The target is a 4Fe-4S ferredoxin-type domain-containing protein, or possibly one domain of it. Its site is a lysine-rich patch of strands and loops, and the binder is a nanobody. Every structure and outcome here is a computational prediction, and nothing has been assayed.

Target sequence: MPKKRYKIEYDPQACIGAGPCAAVSPEQWYLDEQRKAHAKGGIKNKATGHEILECDEAELDEHMNAAVSCPVQVIKIFDQETGKQLV

Starting nanobody: DVQLVESGGGLVNPGGSLRLSCAASGRLFKHSTMGWFRQAPGKEREFVVAINRNGITYDAVSLEGRFTISRDNAKNTVYLQINSLRPEDTAVYYCASVYGGRESTLRPVDEYDYWGQGTLVTVSS

In silico complex, binder last:
Amino acid sequence: MPKKRYKIEYDPQACIGAGPCAAVSPEQWYLDEQRKAHAKGGIKNKATGHEILECDEAELDEHMNAAVSCPVQVIKIFDQETGKQLV
Amino acid sequence: DVQLVESGGGLVNPGGSLRLSCAASGRLFKHSTMGWFRQAPGKEREFVVAINRNGITYDAVSLEGRFTISRDNAKNTVYLQINSLRPEDTAVYYCASVYGGRESTLRPVDEYDYWGQGTLVTVSS
């Protein structure tokens, strides 16, 4: 069973545009045709509209950079080993 | 043991639609998370959609909402509706299952314990 330590949860409805997320971290984030940002490899919960993915330590800094570049509550990152929310 | 058998694959024209079925065996189907994956020639098997035991569905953001999963617990069957078919959707489509399942772990192939043999979908170019 694969274990990835960090969970990213992203609310695209709270995103205010193409924004810094894709510009700051282009290896992990991209813009769709409607200029909405997404993390690569995300899956969408169709009940909430939130996009979810996991990452290891290798990708964490890029997701942290994206999260701090966007408004609070747009991108949340959780350490699944400790149960703590990092952003 | 759980056995999964996909059906409904075939040749379709671009822009068309297709519905795949996955018949499951086993008494614990209603407690399983069910998923669909696909593998194009020369590529890795990739996540398409999943549905958990509570009926909440998840899709790959990159596939732009063209794929819809549903389940019928009375028939032990899951379905994949594919709309607006494109030549790049040509692949073998696999049904997969795991007991329980958490939303953050639905994408990786090795999170699923049981797999079907696949059904081929070919979209003409």

Numbering runs sequentially along each chain, without an antibody scheme. Initially, the nanobody's CDR2 and framework lie along target Gly42 to Lys46, while CDR3 reaches target Lys7, Ile52 and Glu54. Each mutant is built on and compared with the best design so far, the incumbent, whose replacements carry forward.

Binder Asp59 makes a salt bridge with target Lys46 and a backbone hydrogen bond with Lys44. Binder Glu103 pairs with target Lys7 and touches Asn45 and Ile52. Is D59W with E103F an upgrade for binding? No, it is a predicted downgrade, with no reliable pose. Removing two acids that face lysines probably costs too much, though their shares cannot be separated.

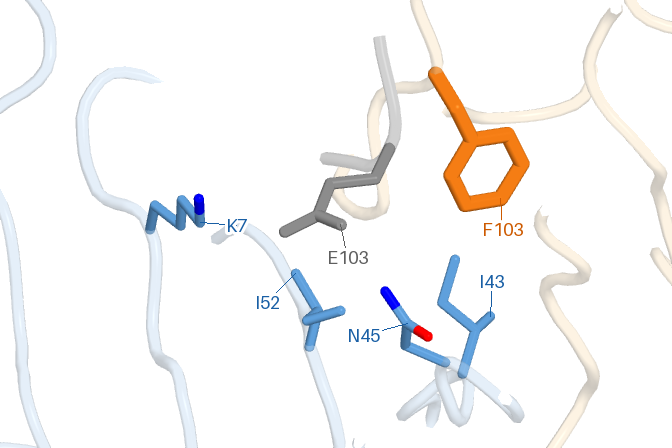
E103F is overlaid on the earlier pose near target Lys7, Asn45 and Ile52, with the old side chain gray, the new one orange and target residues blue. The close-ups each come from a single predicted structure, whose polar contacts are dashed; a bond that most other predictions lack is treated as absent in the text.

Neither binder Arg53 nor Pro108 steadily touches the target. Is R53K with P108R positive, negative or null for affinity? Positive, the prediction says, and this mutant becomes the incumbent. Lys53 makes no steady contact, while Arg108 forms a salt bridge with target Glu54, which binder Ser104 releases. The new charge pair is the likelier cause, although neither replacement is tried alone.

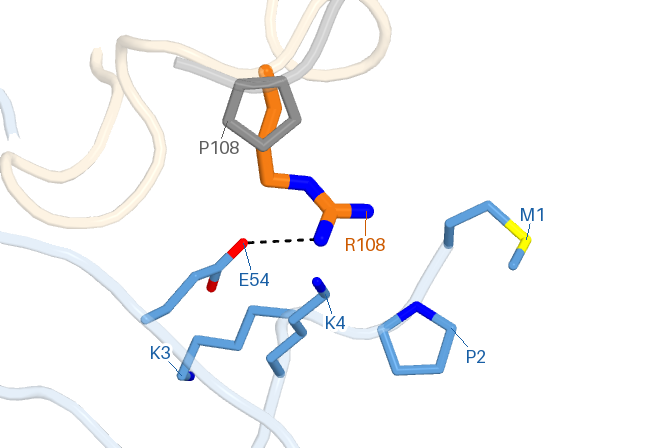
P108R is shown with target Met1 to Lys4 and Glu54.

How would D59E, lengthening the acid paired with target Lys46, change the interaction? It is predicted to leave it about the same, so the incumbent stays. Glu59 keeps the salt bridge and the backbone bond to target Lys44, suggesting that either acid fits.

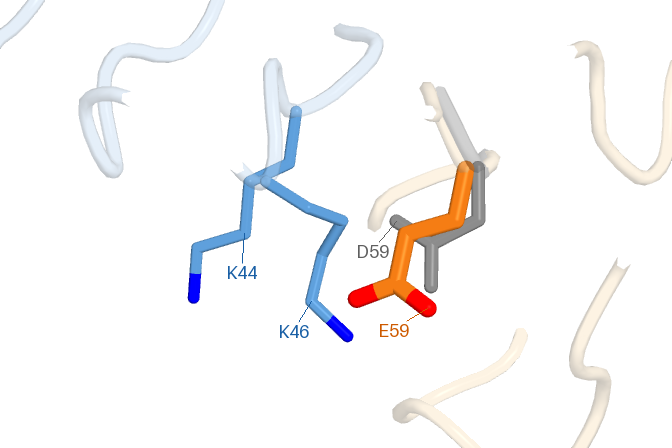
D59E is shown with target Lys44 and Lys46.

Binder Tyr58 rests against target Ile43, Lys44 and Asn45, while binder Arg102 hydrogen-bonds to target Gln80 near the like-charged Lys3. How does Y58F with R102F rate for binding? Neutral in the model, and neither is kept. Phe58 still covers target Ile43 and Asn45, and Phe102 leans on Lys3. Relief from repulsion may offset the lost hydrogen bond.

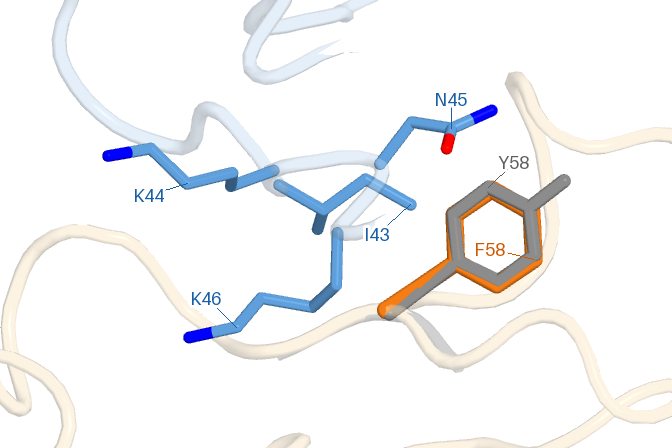
Y58F is shown with target Ile43 to Lys46.

Binder Thr105 only grazes target Lys3 and Glu54. Is T105W an upgrade for binding? Yes, it is a predicted upgrade and the new incumbent. Trp105 lies against both residues and hydrogen-bonds to the backbone of target Lys4, while binder Arg108 gains a bond to the backbone of target Met1. The broad indole probably fills space that threonine leaves open.

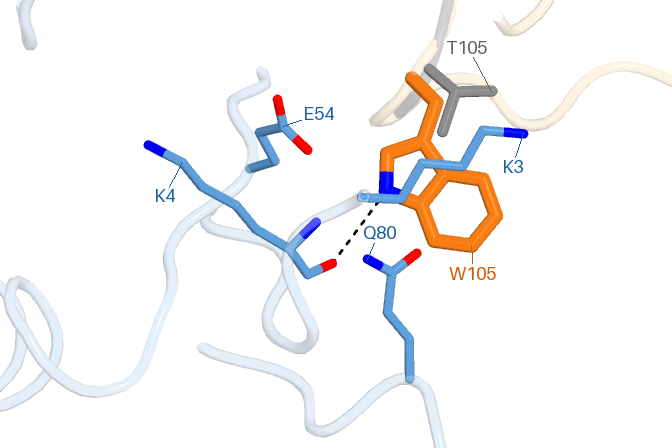
T105W is shown with target Lys3, Lys4, Glu54 and Gln80.

Binder Glu103 bridges to target Lys7 and rests on Ile52, close to the like-charged Glu9. Is E103D positive, negative or null for affinity? Negative, as computed. Asp103 loses the bridge and only brushes target Ile43 and Ile52, so the shorter acid may fit less readily.

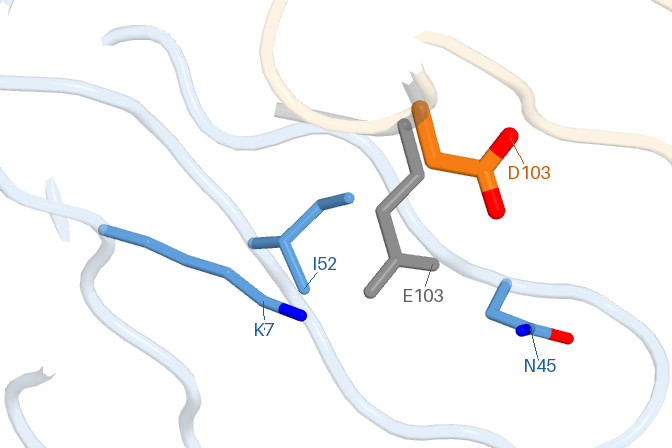
E103D is shown with target Lys7, Asn45 and Ile52.

Binder Ser104 touches target Lys7 and hydrogen-bonds to Gln80, while binder Asp110 skims target Met1 and Lys3. How would S104Q with D110S change the interaction? It is expected to weaken it. Gln104 keeps serine's contacts and Ser110 scarcely reaches Met1, but binder Trp105 comes off target Glu54. Either added bulk or lost charge could be responsible.

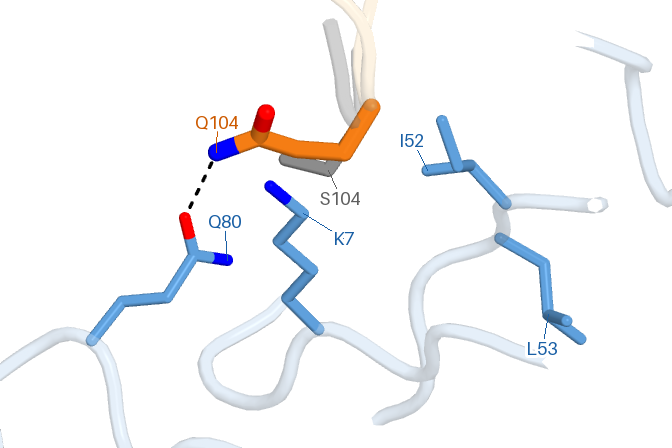
S104Q is shown with target Lys7, Ile52, Leu53 and Gln80.

Binder Trp105 covers target Lys3 and Glu54 and bonds to the Lys4 backbone. How does W105Q rate for binding? Harmful, by prediction. Gln105 offers only a hydrogen bond to Glu54, and binder Glu103 loses its bridge to target Lys7. A polar contact apparently cannot replace the ring's surface.

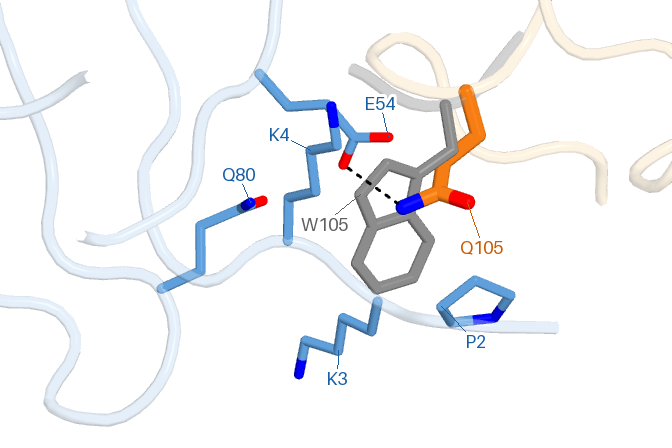
W105Q is shown with target Lys3, Lys4 and Glu54.

Binder Asp59 holds target Lys44 and Lys46, whereas binder Asp110 hardly meets target Met1 and Lys3. Is D59G with D110T an upgrade for binding? No, it is a large predicted downgrade, and the complex cannot be placed with confidence. Glycine removes the charge facing Lys46 and may loosen the backbone, though Thr110 could also contribute.

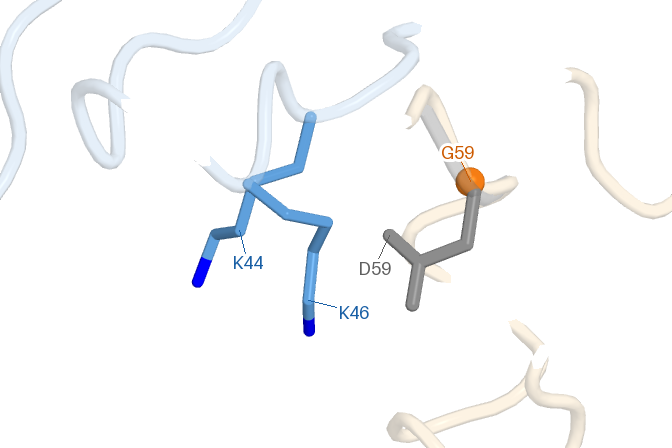
D59G is overlaid on the earlier pose beside target Lys44 and Lys46.

Binder Tyr58 and Asp59 together span target Ile43 to Lys46. Is Y58N with D59V positive, negative or null for affinity? Strongly negative in the model, with no dependable pose. Losing a ring and its neighboring salt bridge together probably undermines the CDR2 contact.

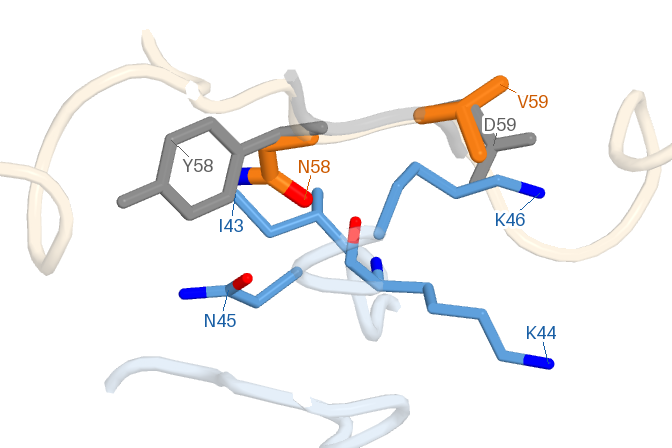
Y58N and D59V are overlaid on the earlier pose beside target Ile43 to Lys46.

Binder Ile56 touches target Ala47, and binder Ser104 meets target Lys7 and Gln80. How would I56L with S104D change the interaction? It is predicted to weaken it greatly. Leu56 keeps Ala47, while Asp104 keeps Lys7 but loses the Gln80 bond. An acid near target Glu54 may be unwelcome, but the contacts hardly explain so large a drop.

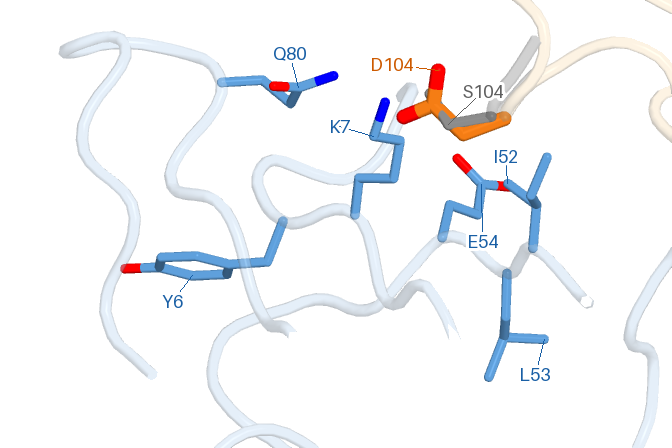
S104D is shown with target Lys7, Ile52, Glu54 and Gln80.

Binder Asn52 has no steady contact. Binder Arg108 pairs with target Glu54, touches Lys3 and bonds to the backbone of Met1 and Pro2. How does N52D with R108D rate for binding? Very harmful, the model says. Asp52 remains out of contact, and Asp108 retains just a faint touch on Lys3. Charge reversal beside Glu54 is the likeliest cause, though it is not isolated.

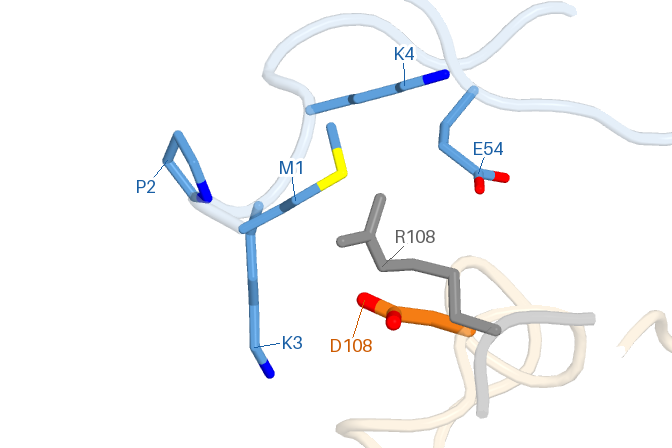
R108D is shown with target Met1 to Lys4 and Glu54.

Binder Asp110 sits at the fringe of target Met1 and Lys3. Is D110E an upgrade for binding? No, it is a large predicted downgrade. Glu110 settles against Met1, while binder Arg108 loses its contacts with Met1 and Lys3. The longer side chain may disturb how CDR3 meets the target's N-terminus.

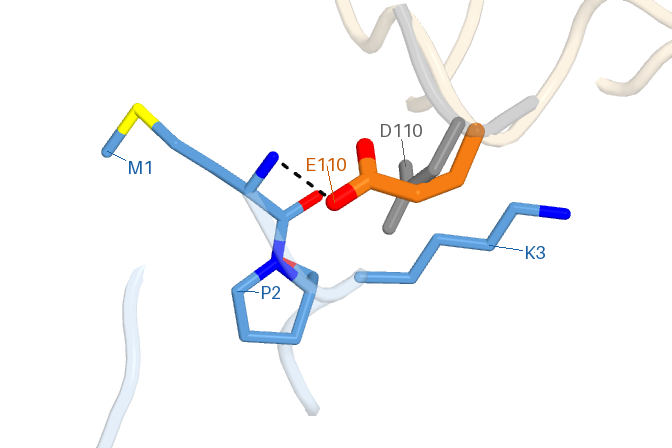
D110E is shown with target Met1, Pro2 and Lys3.

Binder Ser104 lies against target Lys7 and bonds to Gln80. Is S104Y positive, negative or null for affinity? Negative, as modelled. Tyr104 adds contact with target Ile52 but gives up the Gln80 bond, and binder Glu103 loses its bridge to Lys7. The ring seems to gain surface at the expense of polar pairings.

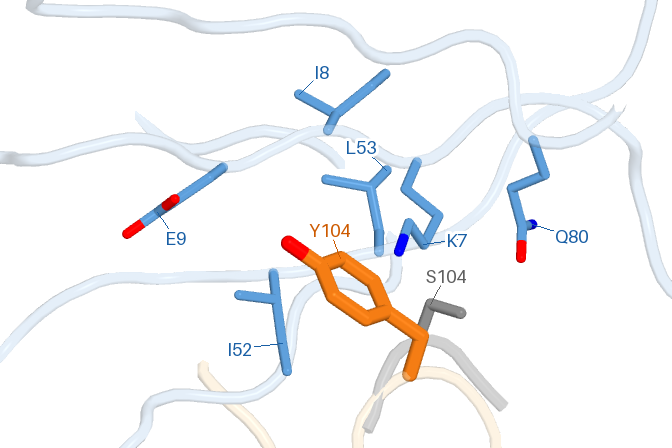
S104Y is shown with target Lys7, Ile52 and Gln80.

How would S104D with D110N, replacing the serine at target Lys7 and Gln80 and the acid skirting Met1 and Lys3, change the interaction? It is expected to weaken it sharply. Asp104 keeps the Gln80 bond but sits near target Glu54, and Asn110 touches Met1. Binder Trp105 and Arg108 both lose close packing with Glu54. Repulsion is plausible, but Asn110 may share the blame.

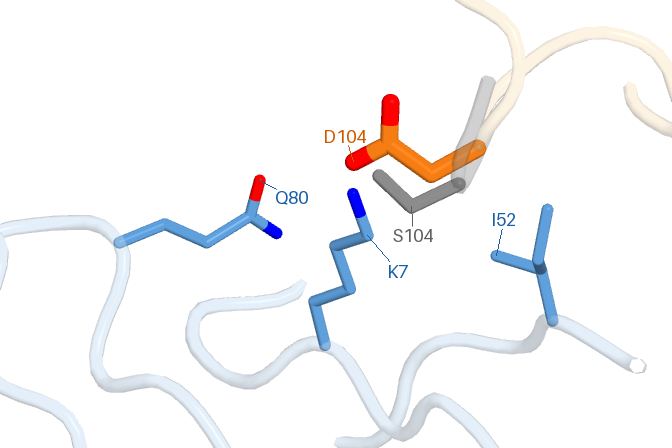
S104D is shown with target Lys7, Ile52 and Gln80.

Binder Thr57 touches target Lys46 and shares a backbone hydrogen bond with it, while binder Tyr58 covers target Ile43 to Asn45. How does T57D with Y58M rate for binding? Very harmful in the prediction, which finds no convincing pose. Losing the ring may matter, as may aspartate's poor fit to extended backbones.

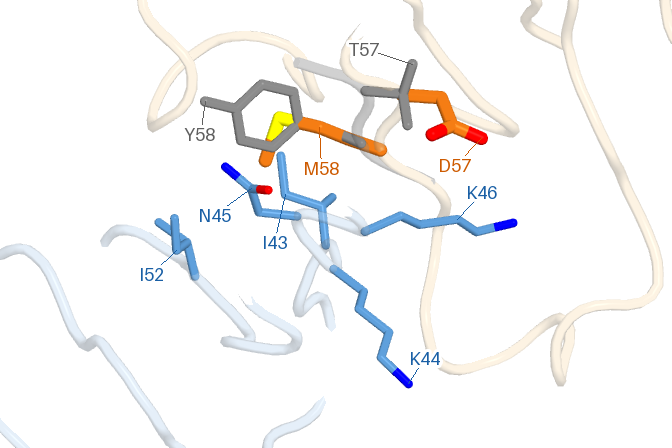
T57D and Y58M are shown with target Ile43 to Lys46 and Ile52.

Binder Thr57 and Asp59 both contact target Lys46 and make backbone bonds to Lys46 and Lys44, respectively. Is T57R with D59E an upgrade for binding? Yes, it is a predicted upgrade and becomes the incumbent. Both positions keep their contacts, which leaves the gain unexplained. D59E alone was neutral in an earlier incumbent, hinting at Arg57 or the combination.

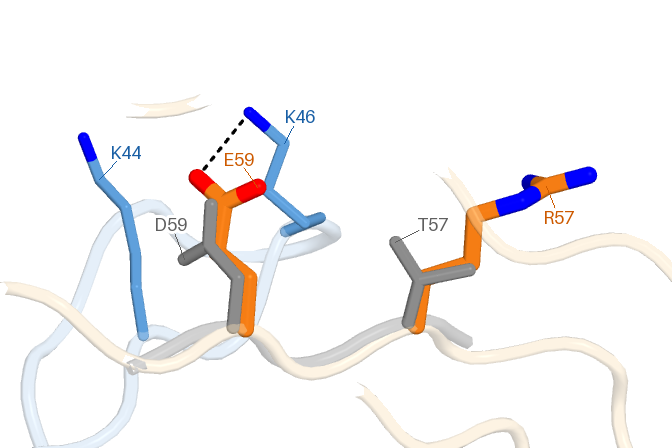
T57R and D59E are shown with target Lys44 and Lys46.

Binder Glu103 engages target Lys7 and Ile52, while binder Tyr112 has no steady contact. Is E103D with Y112W positive, negative or null for affinity? Strongly negative, as computed. Asp103 keeps both contacts this time and Trp112 gains none, but binder Trp105 loses its bond to the target's Lys4 backbone. A broken salt bridge therefore cannot explain every setback with Asp103, and either replacement may shift the loop.

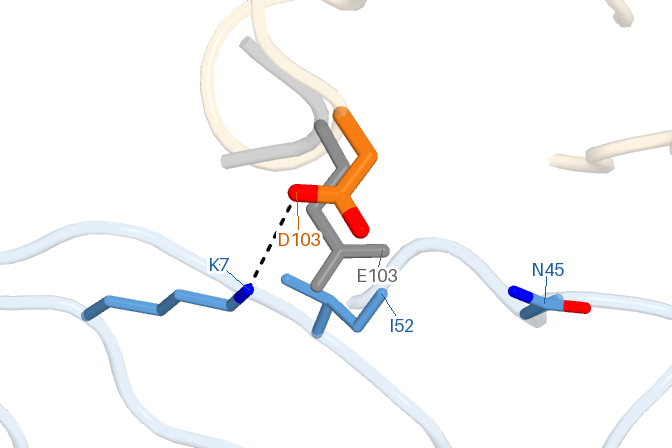
E103D is shown with target Lys7, Asn45 and Ile52.

The best design carries R53K, T57R, D59E, T105W and P108R. Its predicted binding is far better than the starting nanobody's, and its modelled interface is moderately confident.

Final nanobody: DVQLVESGGGLVNPGGSLRLSCAASGRLFKHSTMGWFRQAPGKEREFVVAINKNGIRYEAVSLEGRFTISRDNAKNTVYLQINSLRPEDTAVYYCASVYGGRESWLRRVDEYDYWGQGTLVTVSS

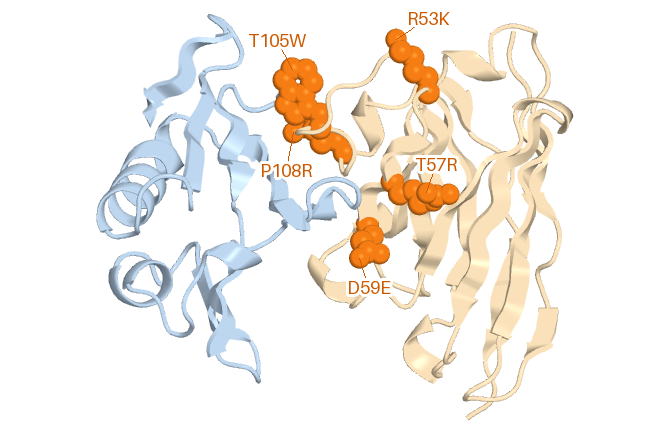
The whole final complex is shown with the target pale blue, the binder pale orange and the changed side chains as orange spheres.

Against this target, the predictions favor a CDR2 that pairs backbones with target Lys44 and Lys46, with arginine at binder position 57, an aromatic ring at 58 and an acid at 59. Binder Phe47, Val61 and Arg107 also cover target Ile43, but were never varied. In CDR3, they favor glutamate at 103 for target Lys7, a small serine at 104, tryptophan at 105 over target Lys3 and Glu54, and arginine at 108 for Glu54 and the N-terminal backbone.

They disfavor shortening binder Glu103, enlarging Ser104, trading Trp105 for glutamine or lengthening Asp110. On the less direct evidence of paired replacements, they also argue against removing the ring at 58 or the charge at 59, and against acids at 104 or 108, near target Glu54.